# Editing an antibody Fv against an archaeal DUF1699 family protein

Target, a DUF1699 family protein from Archaea (possibly a single domain): MKIIKFTNKEKVIKEIEKGVEDEVVYLSIRPSIDVIVALLENDPNIRIILCPPSLYNLTSTRVKNALKKVGISLEKGSHKVGRPVKYNKRDIEEILKLYNSGIPVSKIANELGIPRRTIYYYLNKVKNNEL

Starting Fv: VH: QVQLTESGPGLVAPSQSLSITCTVSGFSLAKNDVHWVRQPPGKGLEWLVVISSNDRKSYNSALKSRLSISKDNSKSQVFLKMNSLQTDDTAMYYCARLRRSDYWGQGTTLTVSS VL: DIELTQSPATLSVTPGDSVSLSCRASQSVKYRLHWYQQKSHESPRLLIKYLMFQESGIPSRFSGSGSGTDFTLSINSVETEDFGMYFCQQDYSPPLTFGGGTKLEIK

The predicted pose of the binder on its target:
């Protein structure tokens, strides 16, 4: 998955223009026609665009229909699933809150958008007093 | 401003060779591909060759044995050569940057006639 | 090589008519099908890229549709400036190929 965190459309397009090979690209901005065209030109494997739920909901029907016609799915998601990133104290506290109230790790993963492996990693670090 | 400009001999005898230069401005040949396309009088467009930003080349298979392409990034120039010219090679020859925003030169006419 | 077949070869219309130009590919080109206009004595001009996306500065009366192997360029209410040649072009598989063209002419 390619993660593009820029909030400026021109910087997003410049990053895409470097070349992308990923089937899945995460965007922190609303997909626009310009961004879609840049992906079609520079990512031969593009299949899924992930964006935050709020941006998904703000994306026009016109843009969603254009994506469908070129065979790209727009999906709600989080970039927090992937390479281990240092989660902040609040995120770790929320994991612990849900875990200690008896919620299964698989449900915690779905609810927070955090991989099961990452949740177990932090649970184990807390158990060993490494945090 | 992006511009491409073709420069060629205009008139060439059969069996001779064509050399055409495309001079570009407003973009870097180290970061962009340049294509050659020809059009015989009153006919359609025929793609000839591309030279990529990293010097990779791809040729129209029907013409590959007669075509060569090279570039000089520092001079912003692309060079097309075609050998063994025949009268049916008479055409307008264009250089172009395709996609990301299309830009075409005005073209240069080649007439192959004895 | 991917062959693009355009039909009709010539389309005679009155300004104000709405028309559709057909392009058929010998195999799937997915979304990598583009449309060009060429007026007399001019270089080709990109109209539509990747099936349906207008190039900057192209009037909204031009639209593209289709998928797989069958593609259409539509012109709503043809204007006198629209007369000329129209070519489809694919860049899905080398070599790049153009269709034979459709001539749009005044009736």

The site is helical, with a nonpolar patch (I33, V37, L40, A66, V70) and a polar side (E17, E41, N42). The light chain covers the patch, and the third heavy-chain loop, CDR-H3, meets the polar side. Binder residues carry H: or L: for heavy or light chain and are numbered sequentially along each chain; target residues have no prefix.

All structures and binding outcomes here come from computation, not experiment. Each candidate is built on and compared with the best design so far, called the template.

## H:R99→S + H:R100→G + L:K49→I

H:R99 lies against E41, H:R100 contacts E17 and hydrogen-bonds to its backbone and to N42, and framework residue L:K49 grazes V37. Predicted affinity decreases sharply, and no reliable pose emerges. Removing three positive charges near two target glutamates may be responsible.

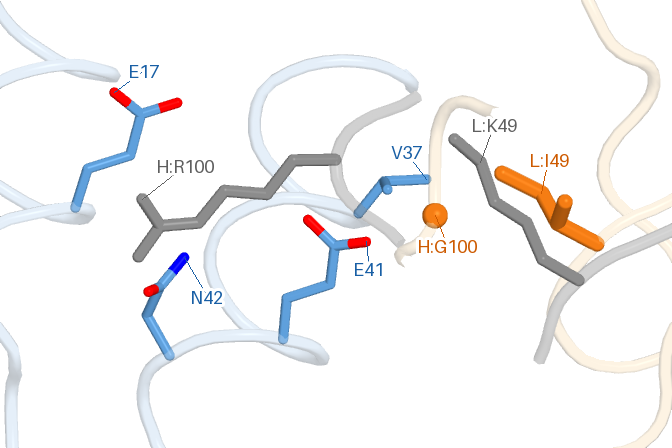
H:R100→G and L:K49→I near E17, V37, E41 and N42, with old side chains gray, new ones orange and target residues blue. Throughout, dashed lines are the polar contacts of just the one model drawn; the discussion ignores those that don't recur across predictions.

## H:R99→K + H:R100→N

The same arginines, facing E41 and E17/N42 respectively, give way to other polar residues. Predicted binding is improved, and this candidate becomes the template. H:N100 retains contact with E17 and a hydrogen bond to N42, and its backbone now bonds to E41. H:K99 only brushes E41 and N42, while L:R32 loses its bond to the L40 backbone. The compact amide may suit this polar spot, though the credit cannot be divided.

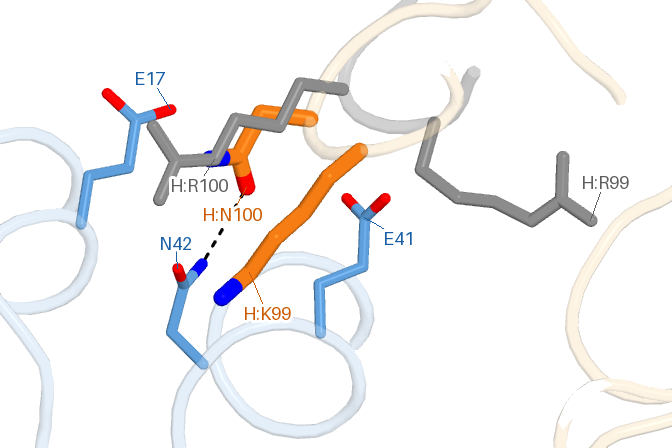
H:R99→K and H:R100→N beside E17, E41 and N42.

## L:Y31→F + L:F53→N

L:Y31, in CDR-L1, rests on L40 and V70; L:F53, in CDR-L2, spans I33, V37, L40, A66 and V70. The pair is predicted to be very harmful, leaving the pose uncertain. The likelier cause is L:F53→N, which puts a small polar group on a nonpolar surface, whereas L:Y31→F removes only a hydroxyl.

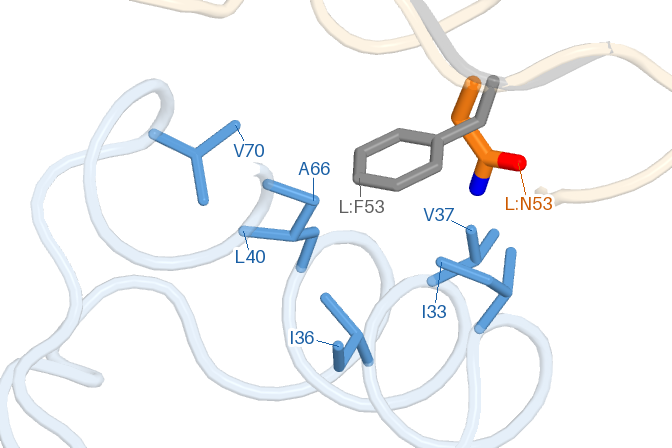
L:F53→N, overlaid on the earlier pose, among I33, V37, L40, A66 and V70.

## H:N100→F + L:F53→N

H:N100 engages E17, E41 and N42, and L:F53 covers the nonpolar patch. Predicted binding is greatly reduced, with no dependable placement. Both edits look mismatched, placing a hydrophobic ring among polar residues and an amide among hydrophobic ones.

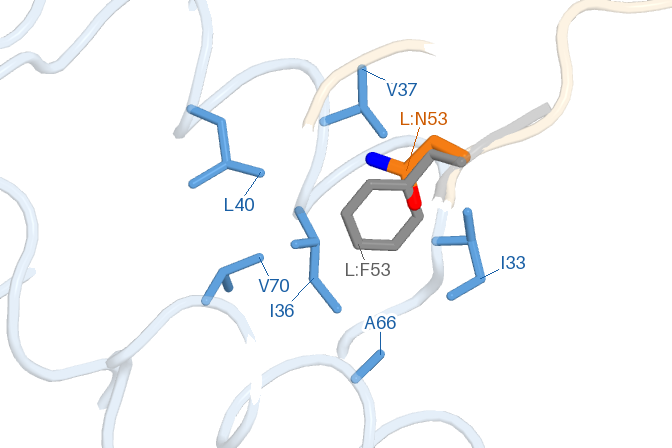
L:F53→N on the earlier pose, facing I33, I36, V37 and L40.

## L:Y31→R + L:Y50→W

L:Y31 touches L40 and V70, while L:Y50, in CDR-L2, touches V37, L40 and E41. Predicted affinity decreases steeply, and the complex cannot be modelled with confidence. A charge against nonpolar side chains, crowding by tryptophan, or both could explain it.

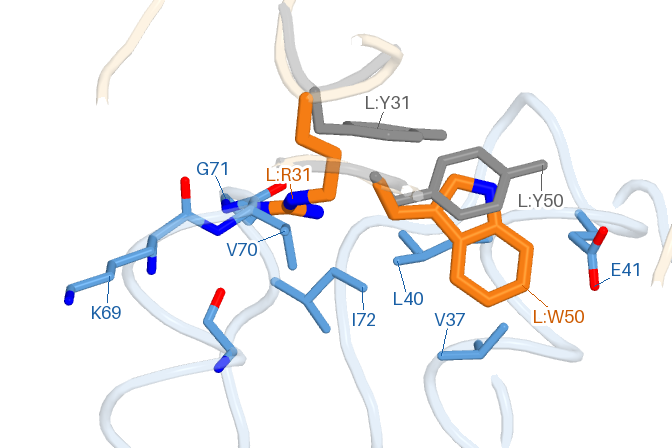
L:Y31→R and L:Y50→W, superposed on the earlier pose, near V37, L40, E41 and V70.

## H:K99→T + H:N100→T + L:R32→Y

H:K99 skims E41 and N42, H:N100 hydrogen-bonds to both, and L:R32 has marginal contact with L40. Together the edits are predicted to be strongly harmful, and no clear pose results. Two positive charges disappear, and branched threonines may not reproduce the loop's hydrogen bonds.

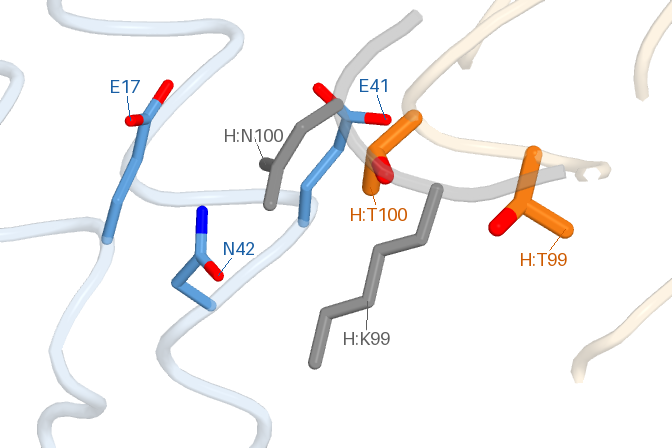
H:K99→T and H:N100→T, placed on the earlier pose, by E17, E41 and N42.

## H:N100→Q + L:M52→F

H:N100 sits among E17, E41 and N42, and L:M52 leans on A66 and K69. Predicted binding is much reduced. L:F52 keeps both contacts and adds V70, but H:Q100 loses the hydrogen bonds and scarcely reaches E41. That loss is a plausible cause, although the new ring could also shift the fit.

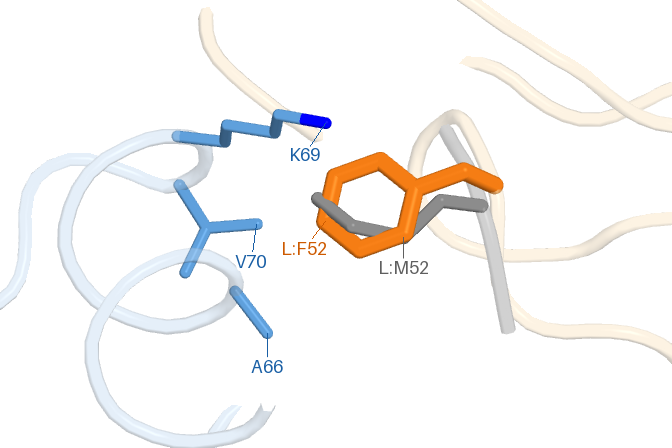
L:M52→F against A66, K69 and V70.

## L:Y50→P

The tyrosine lies across V37, L40 and E41. This single edit is predicted to be severely harmful, and the Fv has no trustworthy pose. Proline offers less packing surface and restricts the backbone, so it may distort CDR-L2.

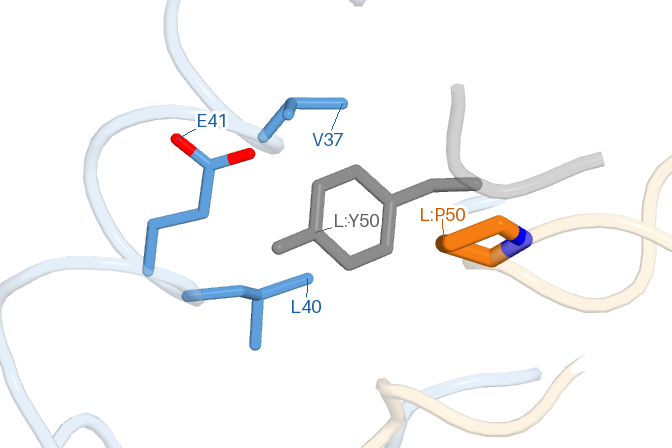
L:Y50→P next to V37, L40 and E41.

## L:K30→R + L:Y31→F + L:P94→S

L:Y31 contacts L40 and V70; neither L:K30 nor L:P94, in CDR-L3, touches the target consistently. Predicted affinity increases, and all three edits enter the template.

L:R30 hydrogen-bonds to the backbone of I46 in a target loop, despite the like charge of nearby R47. L:F31 adds I46 to its contacts, while L:S94 stays out of the interface. L:R32 regains its bond to L40 and L:L51 meets V70, but H:N100 loses E17 and L:K49 loses V37 and a salt bridge to E41. The broader CDR-L1 footprint probably outweighs these losses, though no edit is isolated.

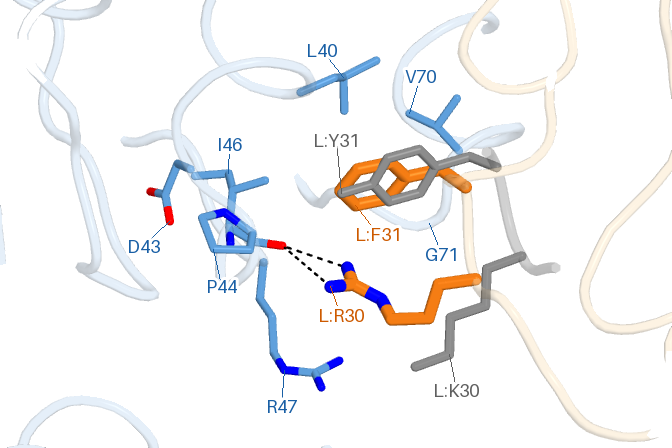
L:K30→R and L:Y31→F near L40, I46, R47 and V70.

## H:N100→R + L:L33→V

H:N100 rests on E41 and bonds to it through its own backbone; L:L33 has no regular target contact. Predicted binding is essentially unchanged, so the template stays. H:R100 keeps the backbone bond and forms a salt bridge with E17, while L:V33 remains uninvolved. L:Y50 gains a hydrogen bond to E41, and L:M52 reaches V70. The contacts do not explain why these additions bring no gain.

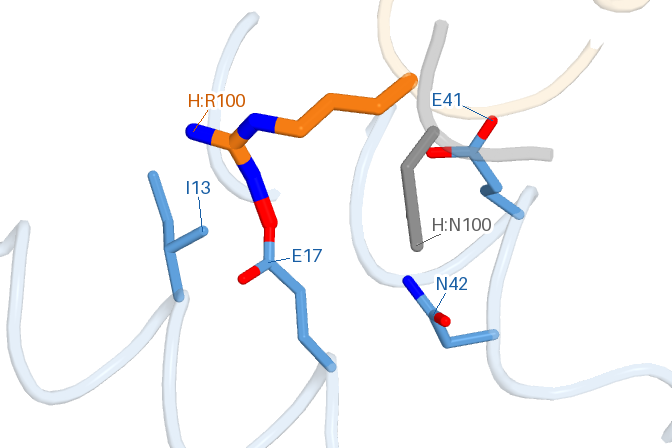
H:N100→R with I13, E17, E41 and N42.

## L:R30→S + L:R32→E + L:Y50→F

L:R30 and L:R32 bond to the backbones of I46 and L40, respectively, and L:Y50 touches L40 and E41. Predicted affinity decreases markedly, without a credible pose. Serine is probably too short to replace arginine, and glutamate cannot donate a hydrogen bond and may repel E41. The effect of L:Y50→F itself is unresolved.

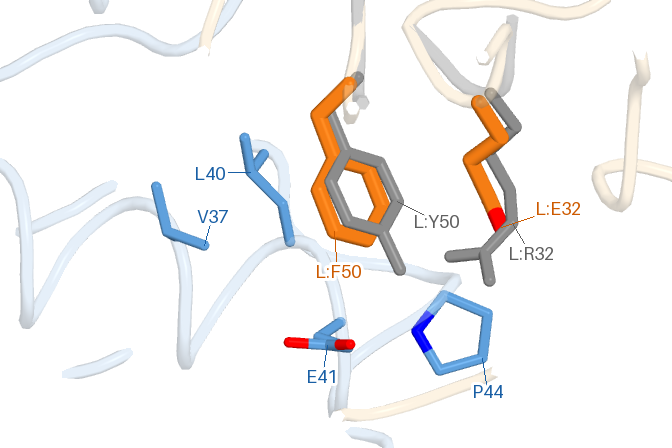
L:R32→E and L:Y50→F, mapped onto the earlier pose, near V37, L40, E41 and P44.

## L:F53→W

The phenylalanine contacts I33, V37, L40, A66 and V70. Enlarging it is predicted to be highly harmful. L:W53 keeps all these partners except V70. L:K49 recovers its salt bridge, but H:K99 loses its packing on E41 and H:N100 its backbone bond there. The larger ring seems to shift the Fv enough to loosen CDR-H3.

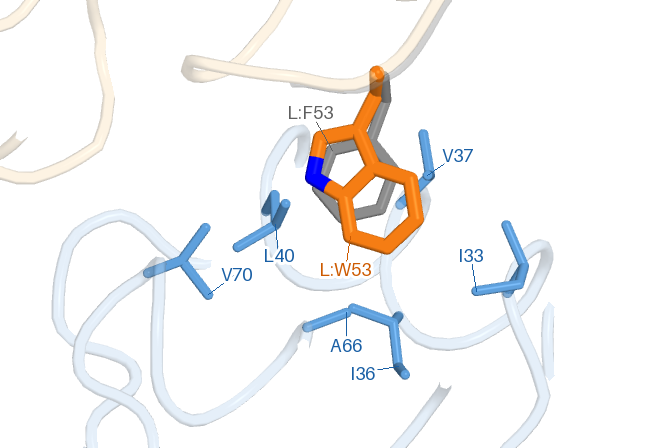
L:F53→W among I33, I36, V37, L40, A66 and V70.

## L:R32→W + L:F53→S

L:R32 bonds to the L40 backbone, and L:F53 sits on the nonpolar patch. Predicted binding is drastically reduced, and the orientation is left undefined. Serine would leave much of the patch uncovered, and tryptophan is unlikely to mimic arginine's flexible reach.

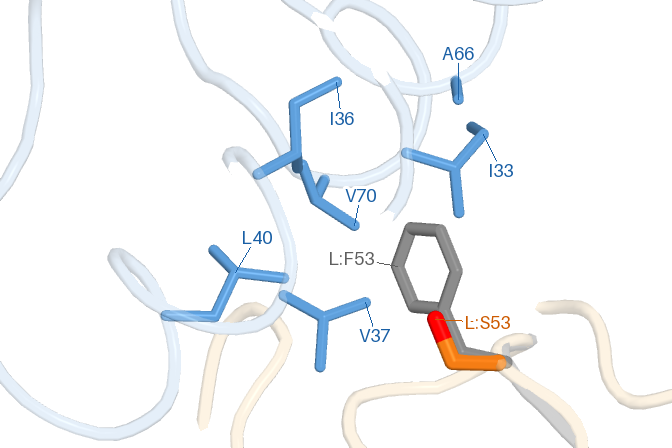
L:F53→S, set on the earlier pose, opposite I33, V37, L40, A66 and V70.

## H:N100→D + L:Y50→K + L:F53→A

H:N100 contacts E41, L:Y50 contacts L40 and E41, and L:F53 covers the patch. The combination is predicted to be very harmful and yields no convincing pose. Aspartate may repel the target's glutamates, while the other edits strip away two packing rings.

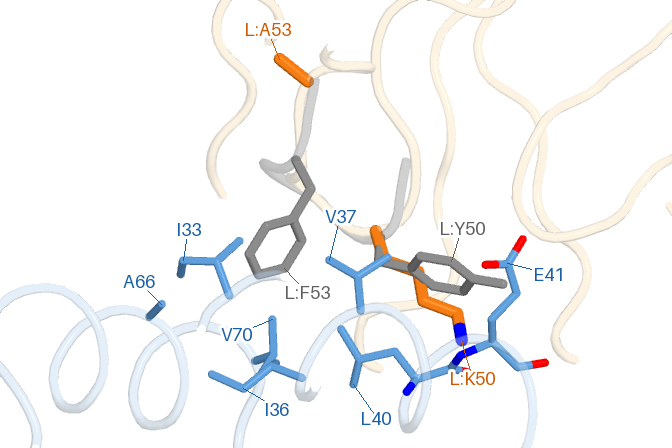
L:Y50→K and L:F53→A on the earlier pose, near V37, L40, E41 and V70.

## L:Y50→T + L:F53→K

Both original rings touch L40, with L:Y50 extending to E41 and L:F53 across the patch. Predicted affinity decreases substantially, and the placement is unreliable. Threonine may be too small, and burying lysine's charge is likely costly.

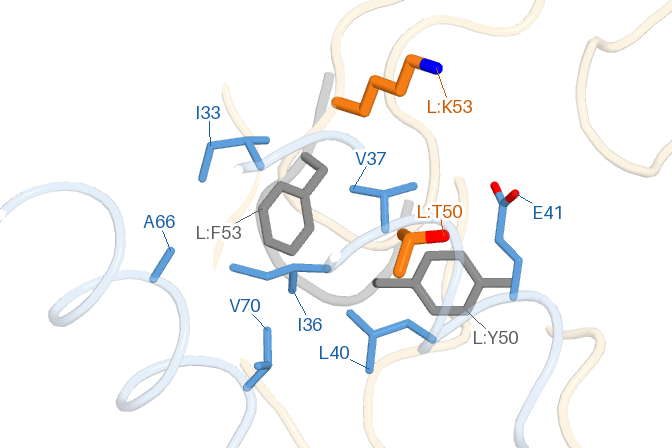
L:Y50→T and L:F53→K near I33, V37, L40, E41 and V70.

## L:Y50→L

The tyrosine rests against L40 and E41. The edit is predicted to be helpful and is carried into the template. L:L50 keeps both contacts, while H:N100 regains E17, L:K49 restores its salt bridge with E41, and L:F53 reaches I36. Leucine probably preserves nonpolar packing while letting its neighbors settle closer.

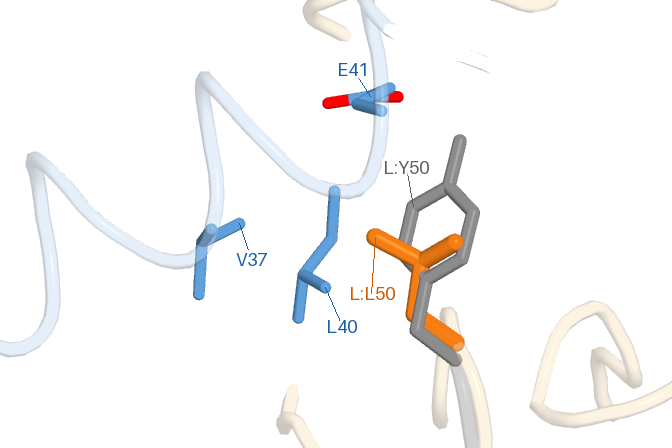
L:Y50→L beside V37, L40 and E41.

## The resulting design

The best design carries H:R99→K + H:R100→N + L:K30→R + L:Y31→F + L:Y50→L + L:P94→S. Its predicted binding is greatly improved over the start, and its interface is modelled with confidence.

Final Fv: VH: QVQLTESGPGLVAPSQSLSITCTVSGFSLAKNDVHWVRQPPGKGLEWLVVISSNDRKSYNSALKSRLSISKDNSKSQVFLKMNSLQTDDTAMYYCARLKNSDYWGQGTTLTVSS VL: DIELTQSPATLSVTPGDSVSLSCRASQSVRFRLHWYQQKSHESPRLLIKLLMFQESGIPSRFSGSGSGTDFTLSINSVETEDFGMYFCQQDYSSPLTFGGGTKLEIK

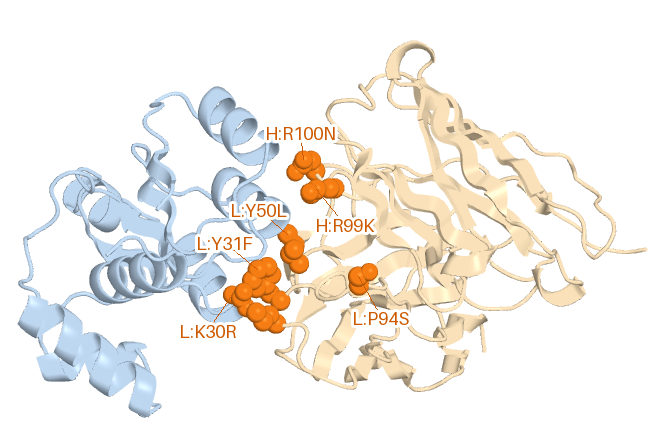
The final complex, with the target pale blue, the binder pale orange and side chains that differ from the start as orange spheres.

## What the predictions favor at this site

The predictions favor well-fitted hydrophobic side chains over the nonpolar patch. L:F53 covers I33, I36, V37, L40 and A66, and every candidate replacing it has much lower predicted affinity, although only tryptophan is tested alone. Against L40 and E41, L:L50 is preferred to tyrosine, so an aromatic ring is not required there. L:F31, L:L51 and L:M52 complete the packing around V70.

Around the patch, the favored residues are hydrogen-bond donors and positive charges. L:R30 and L:R32 reach the target backbone at I46 and L40, while L:K49 and H:K99 meet E41. H:N100 engages E17, E41 and N42, and arginine appears to be a workable alternative there.

The predictions argue against proline at L:Y50 and tryptophan at L:F53. On the less direct evidence of combined edits, they also disfavor small or polar replacements for L:F53, acidic residues near E17 and E41, and removal of the surrounding positive charges.